The starting design is a nanobody (VHH) modelled against a DUF985 domain-containing protein. All structures and outcomes here are computed, so experiments could show different effects on binding. Both chains are numbered sequentially, without an antibody numbering scheme.

Target: MEVCVHQRASTLIEKLNLKPHPEGGHFAEVYRSSSTVQPYDDRSERSAVTTIYFLLLAGELSRWHQVCSDELWHHYEGSPLELQLIDPQTWERKCLLLGPEGSGGEAVRVVPGGCWQAARTTGEYTLVGCTVAPGFEYGDYKLFFEDSDEVEEIRRRFPELTGFL

Starting design: QVQLQESGGGLVQAGGSLRLSCTYSGQTSDIFMMGWFRQAPGKERETVATIELDDDSTQYADAVKGRFTISRDNAKDTVYLEMNSLKPEDTAVYYCASYYYKVGEGSRFNWGQGTQVTVSS

Predicted starting complex, target first:
């Protein structure tokens, strides 16, 4: 069986000039503020805000990762998105549905800084916006690798989430 | 498969410089980003620098901005990390990483074996 990219997804990749993202899916940076802020923590200055397009296809994941800053997910197009959150201080888990008005999900979801997060589309594709404030840098970002302690904690504590590994 | 080979690590005194190299080979056409990570004893592995292969955009961790430079030589399939003004805090195993994408599988990640950098005071 040949694996084919959904036709609308291919159009979006071309039209929006999306490129692969290390955590999964495709993205393009829409905006990086030229204004800077000093974060509340011990990081150096960051852009005040960054935002991207982010596209996930069937079979792809936004793999488990952590970002220092708050991240807002906005649903733009396609099927609702399943967003899994784990608070590593309390081990509380949430499954949030990000979706258009009327879908049973919310069009905007917030991942507080420091929470572990992963996502997948519930259909053929989902296009979202991801806004990070203070702005995103890869130094603020930790992708959980297969041999990481974080992945082992997820396997141990939340075996129902192996589909996000 | 993508194969990664790091070199250039060693012992250096504080204030000194080193250049790390990472040669990548195999199925390299799907690579979209390369990076350097480091892991000090008892610490988590952390991002040091990344470079995107389409436009050479770079990003750096706060602790190394202004001291380290990531670059690449496309003709040699090699990524470099120039490390200047080294501090004892820079002591770690440094890992080269490649990020690649395959339709139907998504984004994948590959590590090298690592090269030790030790900065003495």
């Amino acid at each position: 069986m040949e694996v084919c990219v959904h036709q609308r997804a291919s159009t979006l990749i071309e039209k929006l000039n999306l490129k692969p993202h290390p955590e999964g899916g495709h993205f393009a940076e829409v905006y990086r503020s030229s204004s800077t802020v000093q974060p509340y923590d011990d990081r150096s200055e960051r852009s005040a805000v960054t935002t991207i397009y982010f596209l996930l296809l069937a079979g792809e994941l936004s793999r488990w990762h952590q970002v220092c800053s708050d991240e807002l997910w906005h649903h733009y197009e396609g099927s609702p998105l399943e967003l899994q959150l784990i608070d590593p201080q309390t081990w509380e888990r949430k499954c949030l549905l990000l979706g258009p008005e009327g879908s049973g999900g919310e069009a905007v979801r917030v991942v507080p800084g420091g929470c572990w997060q992963a996502a997948r589309t519930t259909g053929e594709y989902t296009l979202v916006g991801c806004t990070v404030a203070p702005g995103f840098e890869y130094g603020d970002y930790k992708l959980f690798f297969e041999d990481s302690d974080e992945v082992e904690e997820i396997r141990r504590r939340f075996p129902e989430l192996t589909g996000f590994l | 498969q993508v194969q990664l080979q790091e070199s250039g690590g060693g012992l250096v005194q504080a204030g000194g410089s080193l250049r790390l190299s990472c040669t990548y080979s195999g199925q390299t056409s799907d690579i979209f980003m390369m990076g350097w990570f480091r892991q000090a004893p008892g610490k988590e592995r952390e991002t040091v620098a990344t470079i995107e292969l389409d436009d050479d955009s770079t990003q750096y961790a706060d602790a190394v901005k202004g001291r380290f430079t990531i670059s690449r030589d496309n003709a040699k399939d090699t990524v470099y990390l120039e490390m200047n003004s080294l501090k004892p805090e820079d002591t770690a195993v440094y890992y080269c990483a490649s990020y690649y994408y395959k339709v139907g599988e998504g984004s994948r990640f590959n590590w090298g074996q690592g090269t030790q950098v030790t900065v003495s005071s």

The binder's F32 in CDR1, with Y99, Y101 and S107 in CDR3, gathers around the target's P20–H21–P22 stretch. Framework residues F37 and W111 join F109 of CDR3 against target F145. From CDR2, E52 and D54 form salt bridges with target K19, and Q59 meets target Y138. Each candidate is built on and compared with the parent, the best design so far.

## Candidate 1: Y99W/V103L

Y99W/V103L, both in CDR3, is computed to be about neutral. Tryptophan rests against target P22 as tyrosine did, so the larger ring finds no new partner. L103 makes firmer contact with target V5 than valine did, without evident benefit. The parent stays.

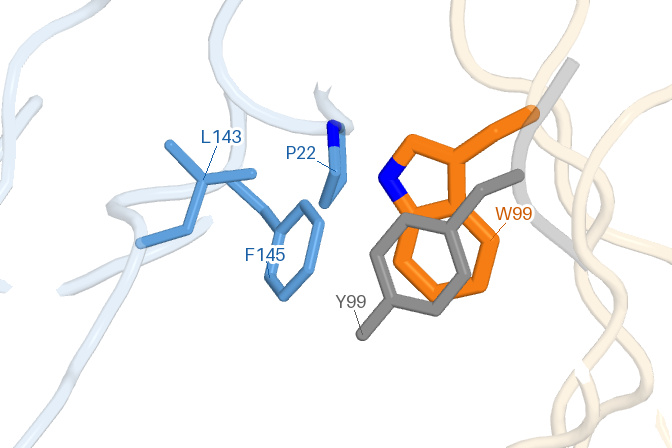
Y99W near target P22, L143 and F145, with the old side chain in gray, the new one in orange and target residues in blue. Dashes in these pictures mark polar contacts in a single prediction; the description keeps to bonds found in a majority of the models.

## Candidate 2: Y101W/S107T

The CDR3 pair Y101W/S107T is expected to enhance affinity. W101 still lies against target P20 and H26 and hydrogen-bonds to E60, for which its ring NH is a suitable donor. T107 keeps serine's contact with target P22 and its hydrogen bonds to the H21 backbone and R63. Elsewhere, binder D55 gains a salt bridge to target K19, while binder Q59 and D62 lose hydrogen bonds.

A broader ring and a more constrained, branched side chain may fit this patch better, though their effects cannot be separated. Both edits are carried forward.

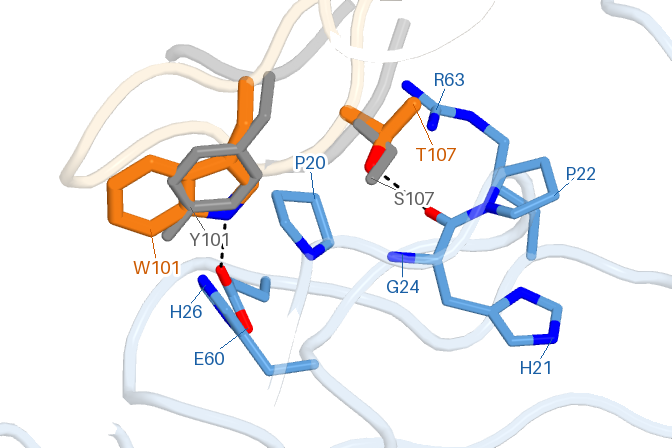
Y101W/S107T with target P20, H21, P22, H26, E60 and R63.

## Candidate 3: F32L/V103G

F32L/V103G is computed to be strongly unfavorable, and the model cannot place the binder reliably. In the parent, F32 covers target P20, H21 and P22, while V103 touches target V3, C4 and V5. Replacing a flat ring and deleting a side chain plausibly weakens both patches. Neither edit is kept.

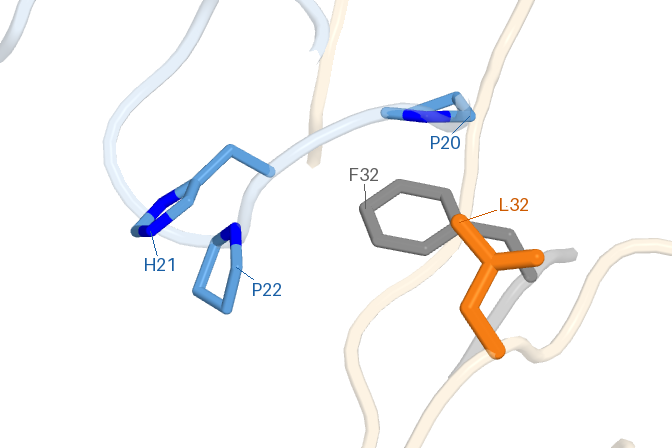
F32L beside target P20, H21 and P22.

## Candidate 4: F32R/Q59M

With F32R/Q59M, affinity is expected to fall sharply, and again no dependable binding arrangement emerges. Arginine brings a flexible, charged chain to the proline-rich patch that F32 covered. Methionine removes the amide of Q59, which lay against target Y138. Either could contribute, and the parent is retained.

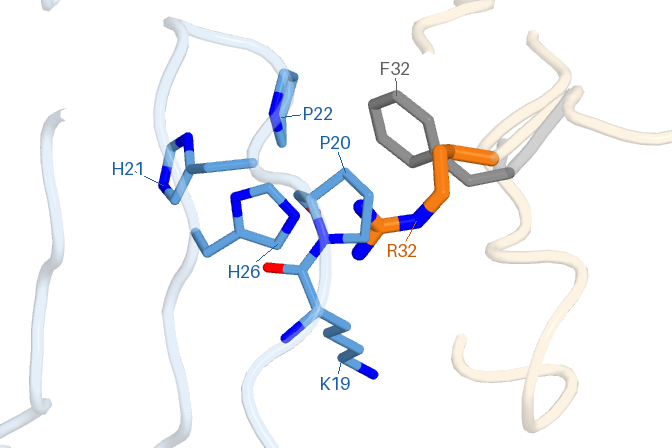
F32R, laid onto the parent's pose, with target K19, P20, H21, P22 and H26.

## Candidate 5: G104Y/T107H

G104Y/T107H, in CDR3, is computed to be unfavorable. Y104 only grazes the target's N-terminus, much as glycine did. H107 keeps the hydrogen bond to the target's H21 backbone and reaches G24 and G25, but gives up P22 and R63. Binder W101 also loses its bond to target E60.

The bulkier histidine may unsettle the loop, a cost that restored hydrogen bonds at binder Q59 and D62 apparently do not cover. The edits are dropped.

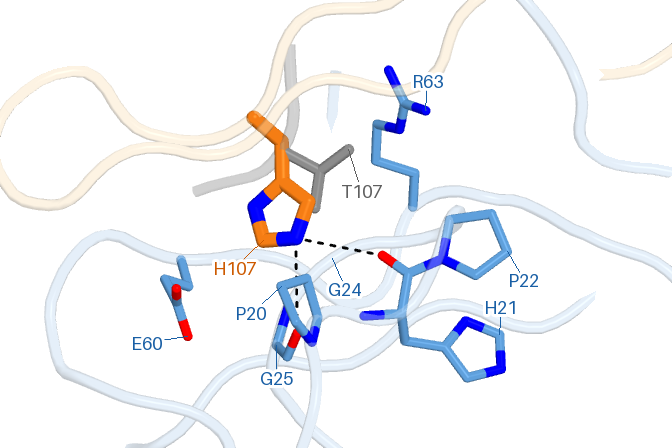
T107H among target H21, P22, G24, G25 and R63.

## Candidate 6: D54S/R108E

D54S/R108E is expected to leave affinity roughly unchanged. Serine in CDR2 forfeits the salt bridge to target K19. In CDR3, R108 had no stable partner, whereas glutamate pairs with target R63. The loss and gain may cancel, or both may matter little. The parent stands.

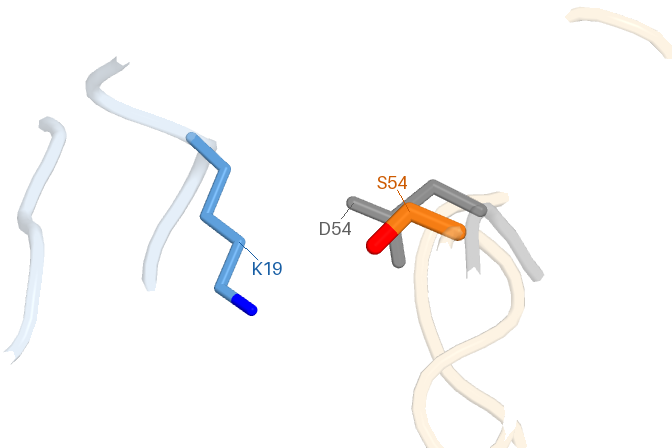
D54S next to target K19.

## Candidate 7: V103L/T107S

V103L/T107S is expected to reduce affinity. L103 touches target V3 and V5 but no longer C4. S107 keeps target H21 and P22, while its backbone hydrogen bond to R63 disappears. Since V103L appeared in a neutral pair earlier, losing threonine's methyl group is the likelier cause, although serine did make that bond in the starting design. Neither edit is adopted.

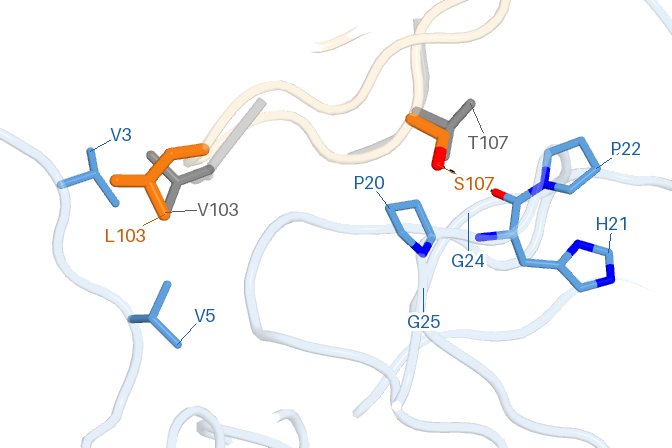
V103L/T107S with target V3, V5, H21 and P22.

## Candidate 8: F32W/E105Y

The computed effect of F32W/E105Y is strongly unfavorable. W32 meets the same target residues as phenylalanine, P20, H21 and P22. In CDR3, Y105 loses the marginal contact that glutamate had with target G59. These contacts do not explain so large a drop, though tryptophan's bulk may fit poorly. The parent is unchanged.

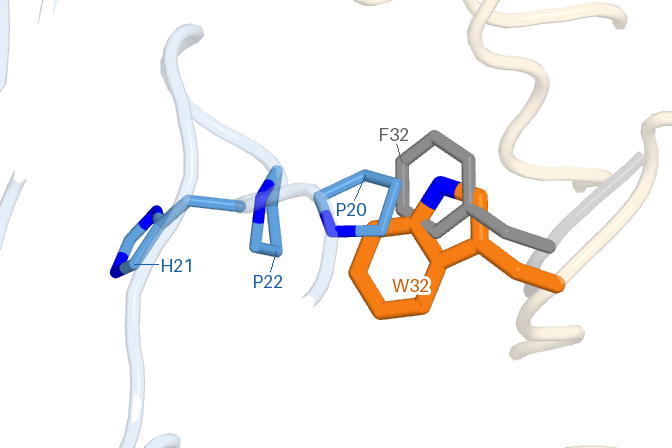
F32W against target P20, H21 and P22.

## Candidate 9: Y99F/G104N

Y99F/G104N is computed to be favorable. Without the hydroxyl, F99 keeps target P22 and also reaches F145, which suggests that a purely nonpolar ring suits this spot. N104 forms a backbone-to-backbone hydrogen bond with target V3, which glycine merely brushed.

The gain comes despite binder V103 losing target V3 and V5, and binder D55 losing its bridge to target K19. The two edits share the credit and enter the parent.

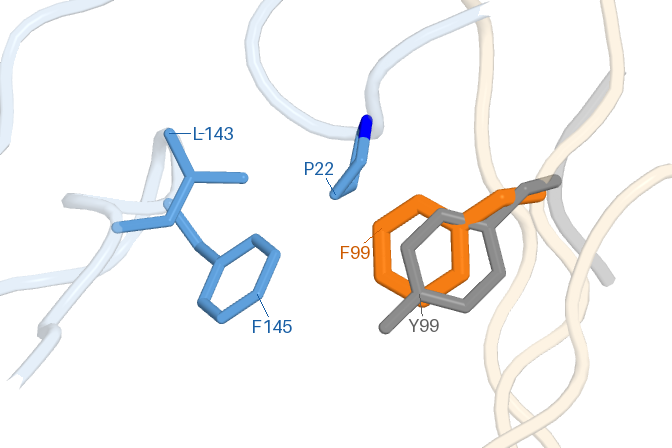
Y99F near target P22, L143 and F145.

## Candidate 10: F32L/F109Y

A large reduction in affinity is expected from F32L/F109Y. L32 reaches only target P20, losing H21 and P22. Y109 stays against target F145 and trades contact with R63 for a hydrogen bond to the E146 backbone. Binder W101 loses its bond to target E60. F32L has now appeared in two heavy losses, making it the stronger suspect. The pair is discarded.

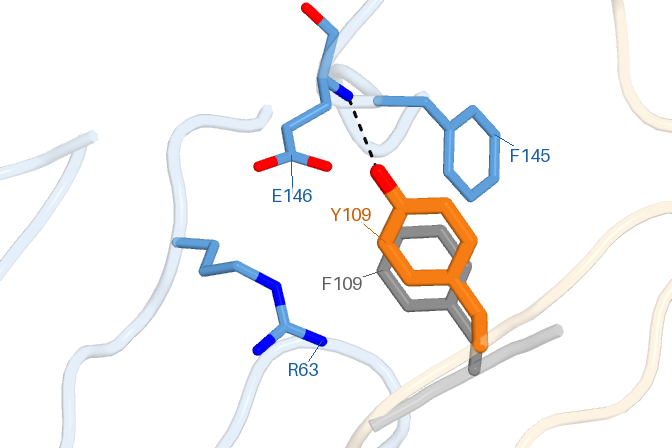
F109Y with target R63, F145 and E146.

## Candidate 11: W101A/N104L

W101A/N104L is computed to be unfavorable. Alanine still touches target P20, but is too short for H26 and has no side-chain donor for E60. L104 loses the backbone bond to target V3 and only skims C4. Both edits remove interactions, so either may be responsible. The parent remains.

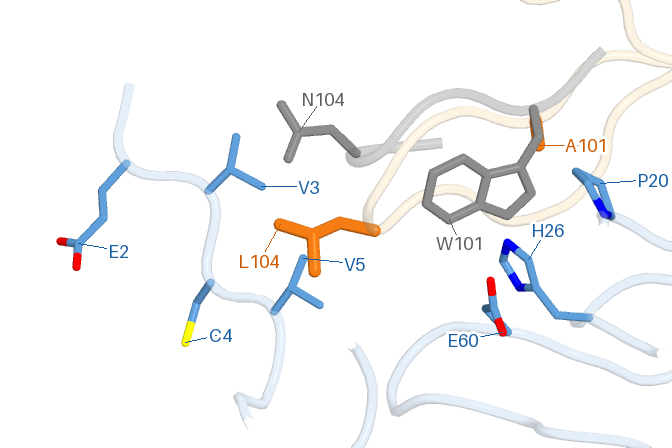
W101A/N104L with target V3, C4, P20, H26 and E60.

## Candidate 12: D54Q/W101H

Affinity is expected to drop with D54Q/W101H. Neutral glutamine loses the salt bridge to target K19. H101 preserves tryptophan's contacts with target P20, H26 and E60, but offers a smaller surface. Binder N104 also loses its bond to target V3. Because D54 was replaced earlier without net cost, the smaller ring may matter more, though R108E could have masked a loss there. Both edits are set aside.

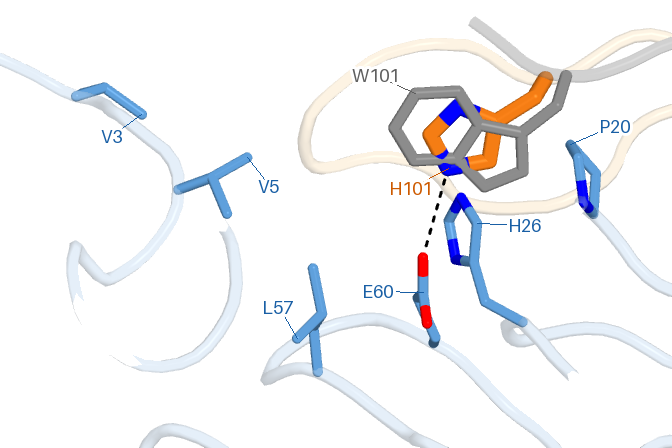
W101H beside target P20, H26 and E60.

## Candidate 13: D55Y/T107L

D55Y/T107L is computed to be highly unfavorable, leaving the binder's placement uncertain. D55 in CDR2 had only a glancing contact with target K19, whereas T107 engaged target H21, P22 and R63. Leucine is larger and has no hydroxyl to offer the H21 backbone, which makes it the more plausible cause. The parent is kept.

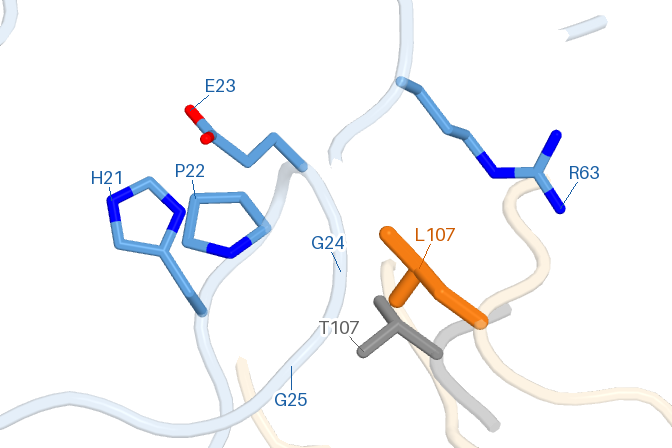
T107L among target H21, P22, G24, G25 and R63.

## Candidate 14: D55E/F99D

D55E/F99D is expected to reduce affinity greatly, and yields no trustworthy model of the complex. D55E only lengthens an acid at the edge of the interface. F99D puts a charge where a ring sat against target P22 and F145, and stripping water from a carboxylate there would probably be costly. Neither edit goes forward.

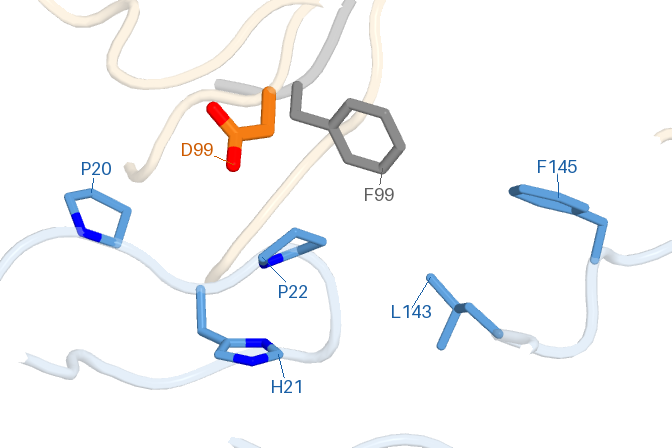
F99D near target P22, L143 and F145.

## Candidate 15: T50D/F109Y

T50D/F109Y is computed to be favorable. In CDR2, T50 hardly reached target Y138, but aspartate rests against it and forms a hydrogen bond, as suits a carboxylate beside a tyrosine hydroxyl. Y109 again keeps target F145 and exchanges R63 for a bond to the E146 backbone.

Neither edit is isolated, but the result supports F32L as the main liability in candidate 10. Both are carried forward.

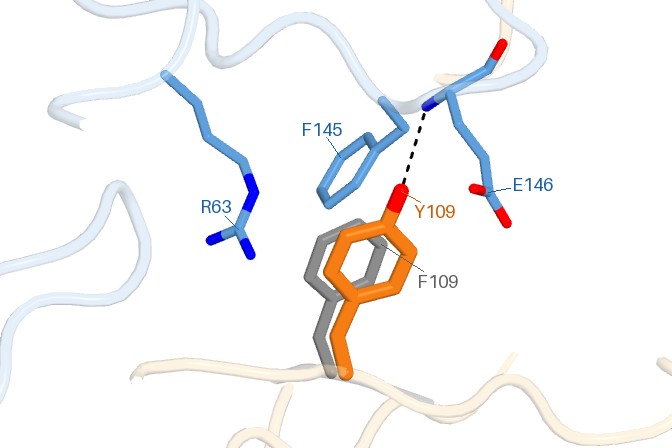
F109Y alongside target R63, F145 and E146.

## The resulting design

Candidate 15 is the best overall, carrying T50D/Y99F/Y101W/G104N/S107T/F109Y. It is expected to bind far more strongly than the starting design, and its interface is modelled with confidence.

Final design: QVQLQESGGGLVQAGGSLRLSCTYSGQTSDIFMMGWFRQAPGKERETVADIELDDDSTQYADAVKGRFTISRDNAKDTVYLEMNSLKPEDTAVYYCASFYWKVNEGTRYNWGQGTQVTVSS

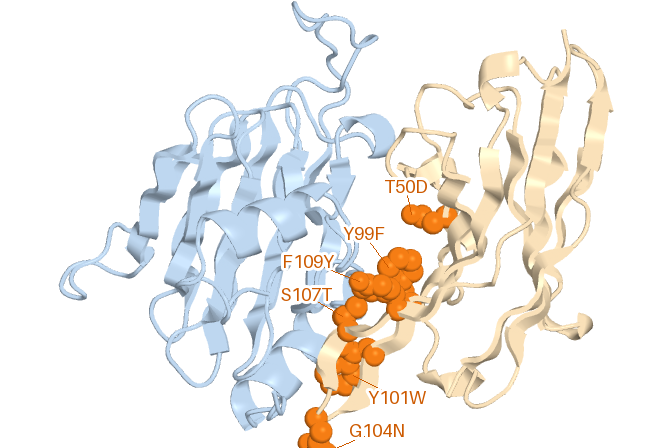
The whole final complex, with the target in pale blue, the binder in pale orange and side chains that differ from the start as orange spheres.

## What the predictions favor

The predictions favor aromatic cover for the target's P20–P22 stretch and F145. On the binder, that means phenylalanine at 32 and 99, and a large ring that can donate a hydrogen bond, preferably tryptophan, at 101. F37, Y109 and W111 complete the surface against target F145.

Well-placed polar groups accompany these rings: a small hydroxyl-bearing residue at binder 107, preferably threonine, for the target's H21 backbone, D50 for target Y138, and the Y109 hydroxyl for the target's E146 backbone. Binder N104 contributes through its backbone at target V3. Acids on the binder complement target K19, R46 and K142, though not every salt bridge appears essential.

The changes to avoid are replacing F32, putting a charge at 99, shrinking 101 and adding bulk at 107. Since every edit was made in a pair, these preferences remain inferences.